# Mutating a minibinder against an SDR family 7B protein

The target was a predicted dehydrogenase/reductase SDR family member 7B, isoform X2, from Eurotiales, possibly a single domain of it.

Target sequence: MSATKKLNQAVVVITGASRGIGVSIAHSFAKAGSSLCHIARSAPELKALQQELIRVYMVSVEVWTADITDIARVTSVAHEIEVCYGRVDVIVNNAGIIQFDLVENVNVQGWWRVMEVNLLGPVTLTRALLPRMLEQGAGTIINIGSRLCGGSAKYLSAYACSKTALL

Starting binder sequence: GIDEDSAFAIAEILAPALVDFANIFHFHGDRIWVFILTREEDDDDDDDDVTSYVTVFVYDRDRETGELTLVDERIKYLRN

In silico complex, binder last:
């Protein structure tokens, strides 16, 4: 059974979808027939990808501009997604910034910004959407990392698993 | 619906799109799957051979206490 049949009509939320690996992930889910909810900071890049994915795959794509570290904005976006689609099946936490440069330049504010984007943002989004997924009885949360960012991905994964277990 | 086969399907579509590392948490009812997608390179300097695999942990959750019990653990290699 191909991935296309299993993910058809799934509602997938993707952060950092406007460039890099996020674009490839968006194409993969769209090819499988999923509806996409994209969250990123750049409205022009989001709209360009939205139009391409709709044209190529004929799937629903909605976009929201947001800084993933803005807790109030992310919470509002999560609510809007739930109103728009009525369900959330998959969360892809892909937004991130390069930690490599911050290690070289020992700057506390810059270092904290990396933690906000790579950790706080994913936790905030997941916490906002998880209650709906739990009401549905099933859900999938994906944390994208690299060998340079592996520690942050591990921490977030443990947090998400812990929250699921307590409910 | 979404089940263990669907979680593996997600890993299979993400492996080509992902370079190094991802965690996939899937739950259905009181069962939780944790997939750790890892991409490794061989030590051969002249060849960019890449091996992708998924380490899988399966837990059952106790409804009353929330306690997790590990009920399965395995590794599955993915073809690239």
């Amino acid at each position: 059974m191909s991935a296309t049949k299993k993910l058809n009509q799934a509602v997938v939320v993707i952060t950092g979808a406007s460039r890099g690996i996020g674009v490839s992930i968006a194409h993969s889910f769209a090819k499988a027939g999923s509806s996409l909810c994209h969250i990123a900071r750049s409205a022009p890049e989001l709209k360009a990808l939205q139009q391409e994915l709709i044209r190529v795959y004929m799937v629903s794509v909605e976009v929201w501009t947001a800084d993933i570290t803005d807790i109030a904005r992310v919470t509002s976006v999560a609510h809007e997604i739930e109103v728009c689609y009525g369900r959330v099946d998959v969360i892809v936490n892909n937004a991130g910034i390069i930690q490599f440069d911050l290690v070289e330049n020992v700057n506390v504010q810059g270092w904290w910004r990396v933690m906000e984007v790579n950790l706080l943002g994913p936790v905030t989004l997941t916490r906002a959407l998880l209650p709906r997924m739990l009401e549905q009885g099933a859900g999938t949360i994906i944390n994208i990392g690299s060998r340079l960012c592996g520690g942050s991905a591990k921490y977030l994964s443990a947090y998400a698993c812990s929250k699921t277990a307590l409910l | 619906g979404i089940d263990e086969d669907s979680a593996f399907a997600i890993a299979e579509i993400l492996a080509p799109a992902l370079v190094d590392f991802a965690n996939i948490f899937h739950f259905h009812g009181d069962r939780i799957w944790v997939f750790i997608l890892t991409r490794e390179e061989d030590d051969d300097d002249d060849d960019d051979d890449v091996t992708s695999y998924v380490t899988v942990f399966v837990y059952d959750r106790d409804r009353e206490t929330g306690e997790l019990t590990l009920v399965d653990e395995r590794i599955k290699y993915l073809r690239n």

Every structure and effect described here came from computational prediction, and none was measured.

## Gly29→Tyr

With Gly29→Tyr, the binder was expected to bind about as tightly as the starting design, which remained the template. Binder Gly29, in the loop after the first strand, made a backbone hydrogen bond with target Gly137. Tyrosine kept that bond and also lay against Gly137. A bond between backbones needs no particular side chain, which may explain the tolerance.

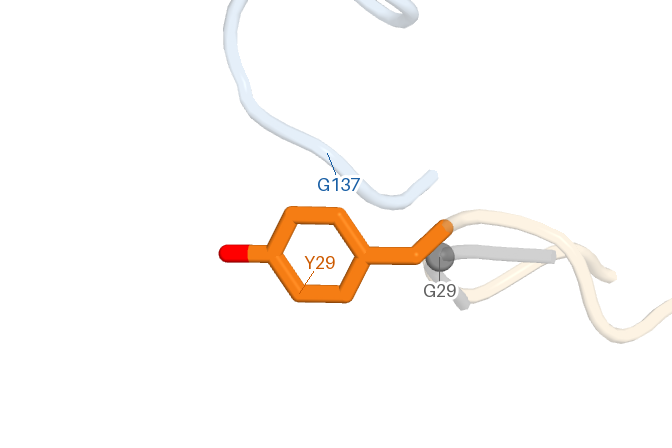
Gly29→Tyr beside target Gly137, with the old side chain in gray, the new one in orange and target residues in blue. Only one of the repeated predictions is pictured each time, with dashes for its possible hydrogen bonds; the text counts only contacts that most of the models share.

## Ile2→Phe

Benchmarked against the template, the Ile2→Phe variant ranked about equally for predicted binding and was set aside. Ile2, in the binder's N-terminal loop, had no lasting contact with the target, and phenylalanine only grazed target Lys6. Elsewhere, binder Asn23 gained contact with target Asn143. The larger hydrophobic group apparently found too little surface to cover.

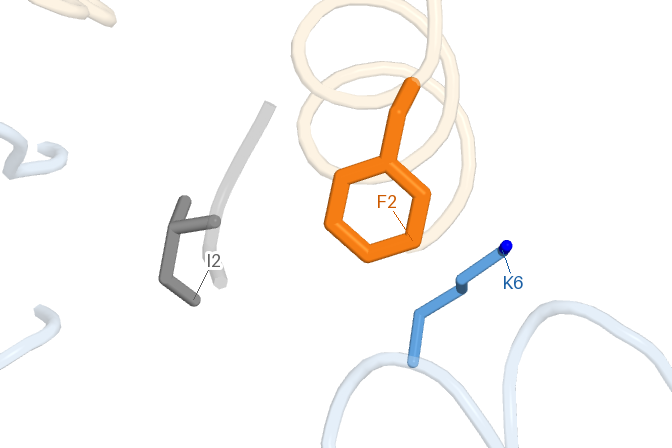
Ile2→Phe near target Lys6, with the old binder superimposed on the new pose.

## Ala9→Tyr + Val19→Trp + Ile24→Trp

In the Ala9→Tyr + Val19→Trp + Ile24→Trp variant, the modelled association was far weaker than in the template, and the mutations were dropped. On the binder's first helix, Ala9 had touched target Ala3 and Lys6, whereas tyrosine met Lys6, Leu7 and Ala32. Binder loop residue 19 lost its light touch on target Ile21, while strand residue 24 stayed against target Ile142.

Unmutated residues suffered too: binder Ile10 lost target Thr140, and binder Phe21 no longer rested on target Gly145. Three large aromatics may have crowded the interface, though none could be blamed individually.

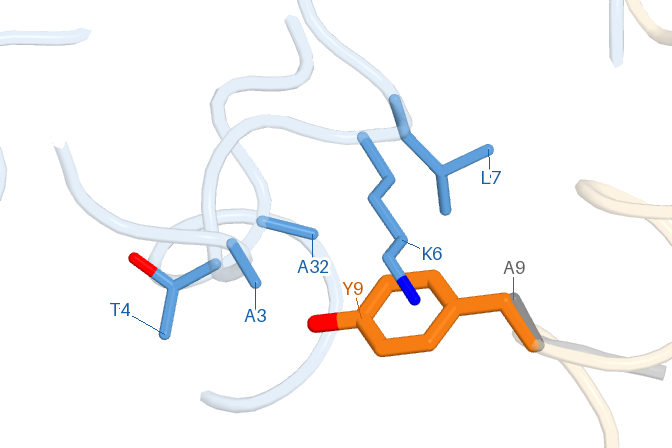
Ala9→Tyr among target Ala3, Lys6, Leu7 and Ala32.

## Phe25→Leu + Ile32→Val + Arg61→Lys

For Phe25→Leu + Ile32→Val + Arg61→Lys, predicted binding was essentially unchanged, and the template stayed. On the binder's first strand, residue 25 kept its backbone hydrogen bond with target Ile141 while its packing shifted from target Ser157 and Cys161 to Ala160 and Cys161. On the second strand, the shorter valine lost target Thr164. On the third, lysine still touched target Ala165 but lacked arginine's hydrogen bond to that backbone. The lost contacts seemed to matter little, unless opposing effects cancelled.

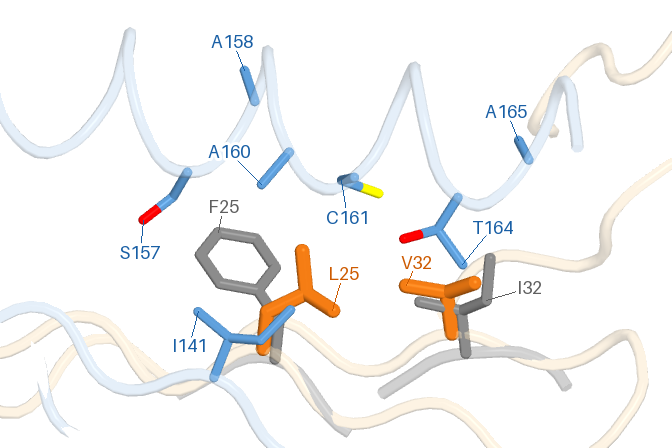
Phe25→Leu and Ile32→Val with target Ile141, Ser157, Ala160, Cys161 and Thr164.

## Leu18→Lys

Leu18→Lys left the expected binding much as it was and was not kept. Leu18 sat in the loop joining the binder's first helix and first strand, where it only brushed target Ile21. Lysine did the same. Since a charged side chain served as well as a hydrophobic one, leucine probably supplied little useful burial.

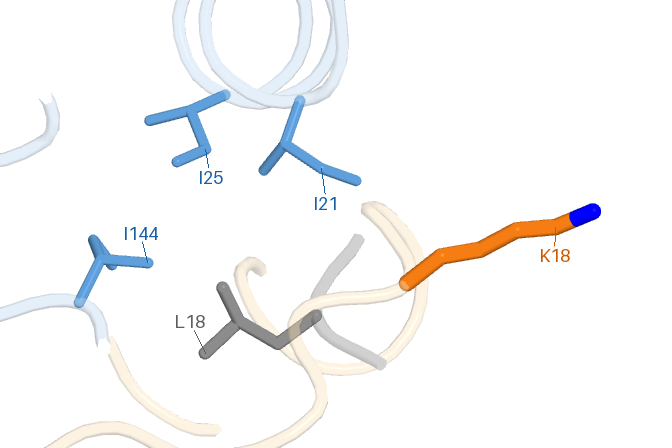
Leu18→Lys near target Ile21, Ile25 and Ile144.

## Leu68→Tyr

The prediction placed Leu68→Tyr level with the template, which was retained. Leu68, on the binder's fourth strand, had rested against target Ala165, while the larger, more polar tyrosine found no consistent partner. This again suggested that contacts with Ala165 were dispensable.

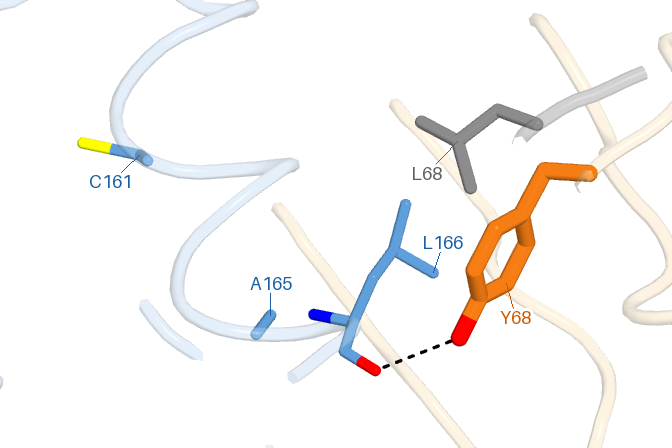
Leu68→Tyr near target Cys161, Ala165 and Leu166.

## Leu18→Gly

With Leu18→Gly, the binder was expected to bind more tightly, and this variant became the template. Residue 18 still only skimmed target Ile21, but its neighbour, binder Val19, now packed against that isoleucine. Glycine allows backbone angles that are difficult for other residues, so it may have let the loop settle and bring Val19 closer. That reading also fitted the neutral result for lysine, which offered no such freedom.

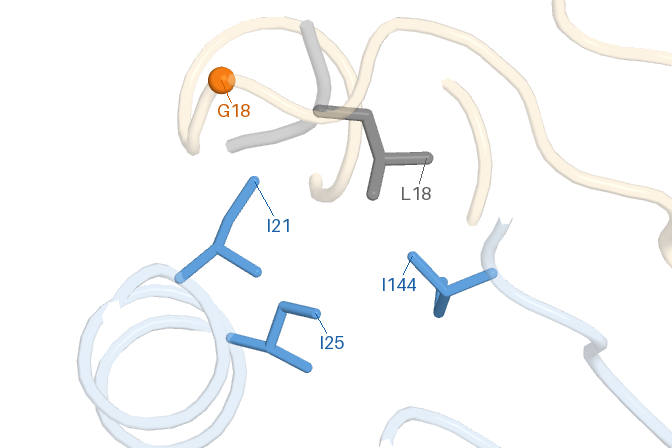
Leu18→Gly near target Ile21, Ile25 and Ile144.

## Asp3→Trp

Compared with the template, the Asp3→Trp variant ranked lower for predicted binding and was discarded. Asp3, in the binder's N-terminal loop, had no persistent target contact, and tryptophan made only glancing contact with target Ala138. The contacts did not explain the decline. Losing a negative charge or leaving a large ring poorly buried were both possible causes.

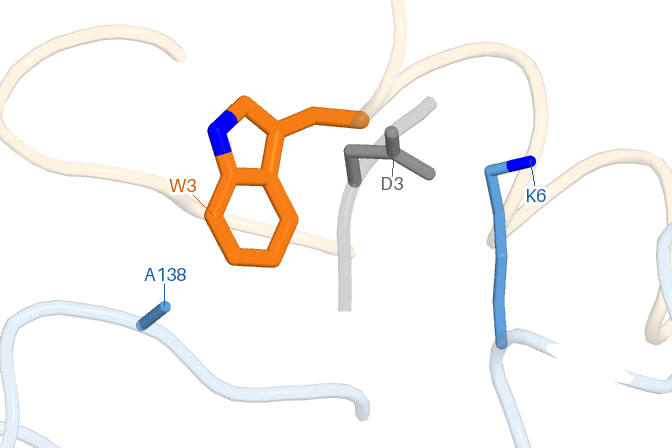
Asp3→Trp with target Lys6 and Ala138.

## Asp42→Tyr

In the Asp42→Tyr variant, the computed association was about as strong as in the template, so nothing was carried forward. Neither side chain at this binder loop position engaged the target. Exchanging a charge for an aromatic ring presumably mattered little so far from a partner.

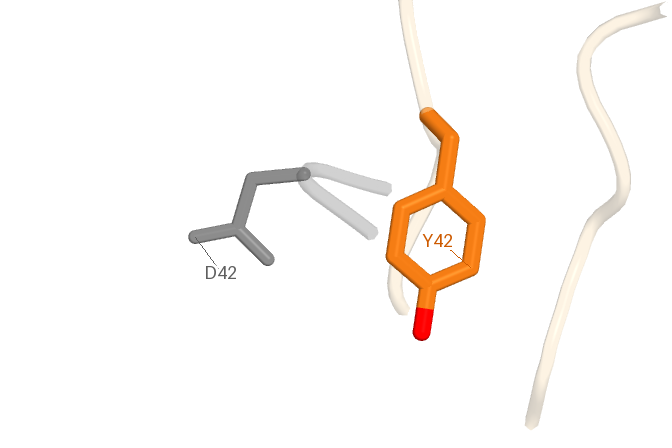
Asp42→Tyr, with the old binder superimposed on the new pose and no target residue close enough to draw.

## Phe25→Gln + His26→Ser + Arg61→Tyr

For Phe25→Gln + His26→Ser + Arg61→Tyr, predicted binding held roughly steady, and the template stood. Binder Gln25 gave up packing on target Cys161 but preserved the backbone bond with target Ile141. Binder Ser26 lost histidine's hydrogen bond to the backbone of target Gly139, yet still bonded to target Thr140 and also nestled against it. Binder Tyr61 lost arginine's contacts with target Ala165 and Leu166. The surviving strand pairing may have been enough to absorb these changes.

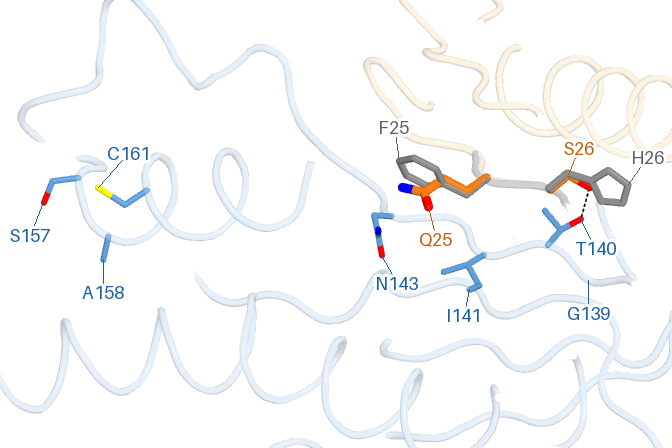
Phe25→Gln and His26→Ser with target Gly139, Thr140, Ile141 and Cys161.

## Phe21→Met + Phe27→Asn + Glu41→Val

Phe21→Met + Phe27→Asn + Glu41→Val weakened the predicted binding and was not adopted. On the binder's first strand, Phe27 had covered target Met133, Leu134, Gly137, Ala138, Gly139 and Thr164. Asparagine kept the backbone pairing with Gly139 and added a hydrogen bond to it, but packed only on Ala138 and Thr164.

Binder Met21 held on to target Gly145 but lost Ser146. On the second strand, binder Val41 scarcely reached target Arg147, which glutamate had lain against. Binder His28 also lost target Ala138. Uncovering the hydrophobic Met133 and Leu134 was a plausible cause of the decline, but no variant tested Phe27→Asn alone.

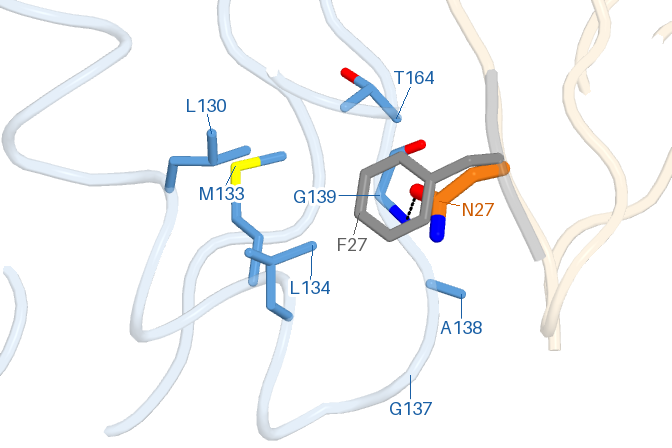
Phe27→Asn with target Met133, Leu134, Gly137, Ala138, Gly139 and Thr164.

## Asp3→Glu

The prediction put Asp3→Glu on a par with the template, and aspartate stayed. Like aspartate, glutamate formed no lasting target contact from this binder loop. Taken with the tryptophan result, this suggested that an acidic residue suited the position better than a bulky aromatic, without separating charge from size.

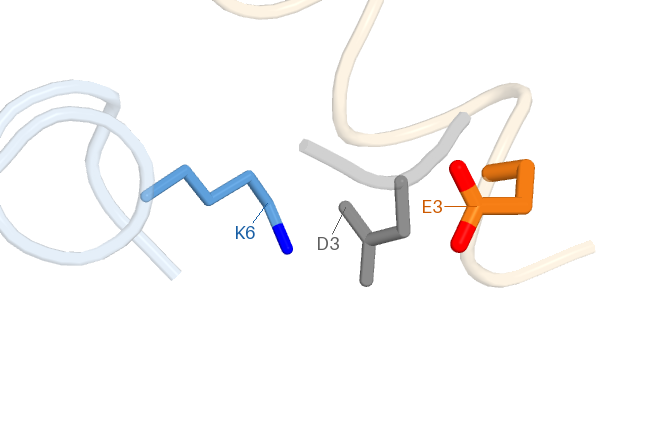
Asp3→Glu near target Lys6.

## Ile2→Gln + Asp5→Arg + Phe21→Gly

With Ile2→Gln + Asp5→Arg + Phe21→Gly, the binder was expected to bind about as tightly as the template, which was kept. Binder Ile2 lay against target Leu7 in this template, whereas glutamine only brushed target Ser2 and Lys6. On the binder's first helix, residue 5 traded a faint contact with target Lys6 for one with Ala3.

Binder Gly21 lost the ring's packing on target Gly145 and Ser146 but retained the backbone bond with Gly145. Tolerating the loss of the whole side chain suggested that residue 21 contributed mainly through its backbone, and made Phe21→Met a less likely cause of the earlier decline.

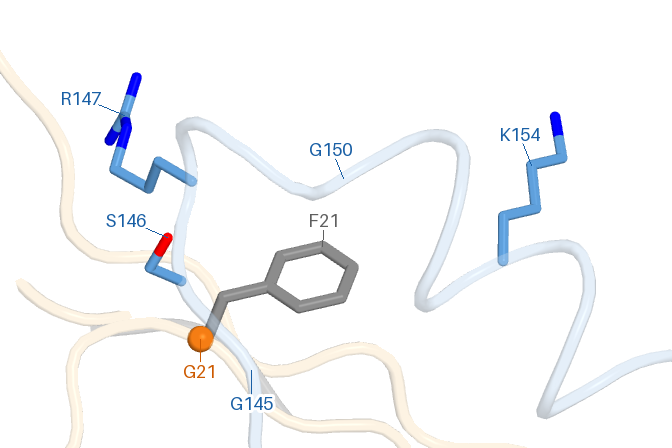
Phe21→Gly with target Gly145, Ser146 and Arg147.

## Ser6→Ala + Phe25→Leu + His28→Arg

Benchmarked against the template, the Ser6→Ala + Phe25→Leu + His28→Arg variant ranked higher for predicted binding, and all three mutations entered the template. Binder residue 6, on the first helix, still touched target Lys6, and binder residue 28, on the first strand, still touched target Ala138. Binder Leu25 kept the backbone bond with target Ile141 but lost the packing on Cys161.

These contacts did not account for the gain. Alanine favors helices more than serine does and may have steadied the binder, but no mutation was isolated, and Phe25→Leu had already appeared in a neutral combination.

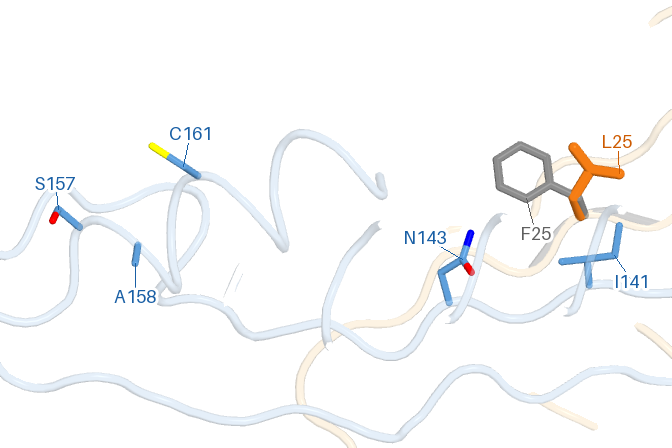
Phe25→Leu with target Ile141, Asn143, Ser157 and Cys161.

## Ile2→Leu + Ala9→Glu + Phe21→Tyr

In the Ile2→Leu + Ala9→Glu + Phe21→Tyr variant, the modelled association was about as strong as in the template, and the mutations were left out. Binder Leu2 touched target Lys6 as well as Leu7, and binder residue 9 shifted from target Ala3 to Leu7. Binder Tyr21 kept phenylalanine's contacts and also reached target Gly150, while binder Ile13 gained a hydrogen bond to target Ser28 involving the backbone. The extra contacts brought no evident benefit, consistent with residue 21 depending little on its side chain.

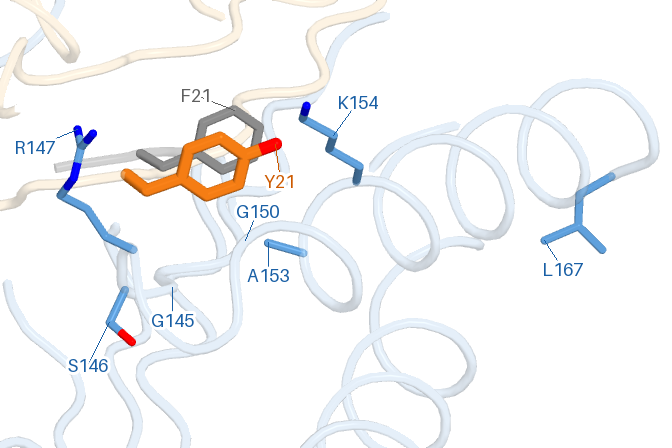
Phe21→Tyr with target Gly145, Ser146 and Gly150.

## The best design

The best design carried Ser6→Ala + Leu18→Gly + Phe25→Leu + His28→Arg. It ranked above the starting design for predicted binding, and its interface was modelled with confidence.

Final binder sequence: GIDEDAAFAIAEILAPAGVDFANILHFRGDRIWVFILTREEDDDDDDDDVTSYVTVFVYDRDRETGELTLVDERIKYLRN

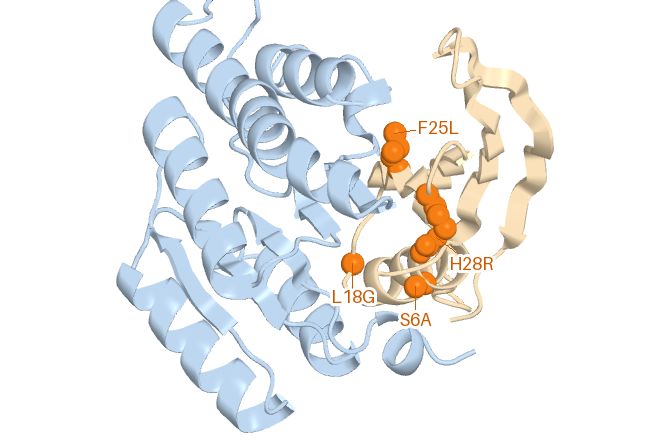
The whole final complex, with the target in pale blue, the binder in pale orange and side chains that differ from the start as orange spheres.

## What this target wants from a binder

The predictions favored a binder strand paired with the target's edge, with backbone hydrogen bonds from binder residues 21, 23, 25, 27 and 29 to target Gly145, Asn143, Ile141, Gly139 and Gly137, respectively. Binder positions 21, 25 and 29 accepted quite different side chains while those bonds survived. Position 26 reached target Thr140 with either histidine or serine, suggesting a place for a polar group. A large hydrophobic residue seemed worth keeping at 27, where phenylalanine covered target Leu130, Met133 and Leu134.

Beside the strand, the modelled interface relied on aliphatic side chains. Binder Ile10, Ile13 and Leu14, which were never mutated, together met target Leu7, Ile25, Phe29, Val90 and Ile142, while binder Ala22 and Ile24 lay on target Ile144 and Ile142. Glycine at binder position 18 was the only mutation to improve the prediction alone, apparently by seating Val19, which in the best design touched target Ile21, Ile25 and Ile144. Binder Ala6, Leu25 and Arg28 were favored as a set. Binder Asp5 formed a salt bridge with target Lys6 in the best design, although an earlier combination had tolerated arginine there.

The predictions argued against tryptophan at binder position 3, against introducing large aromatics at 9, 19 and 24 together, and against the combination that made residue 27 small and polar. Aromatics at binder positions 2, 29, 42 and 68 offered no predicted gain.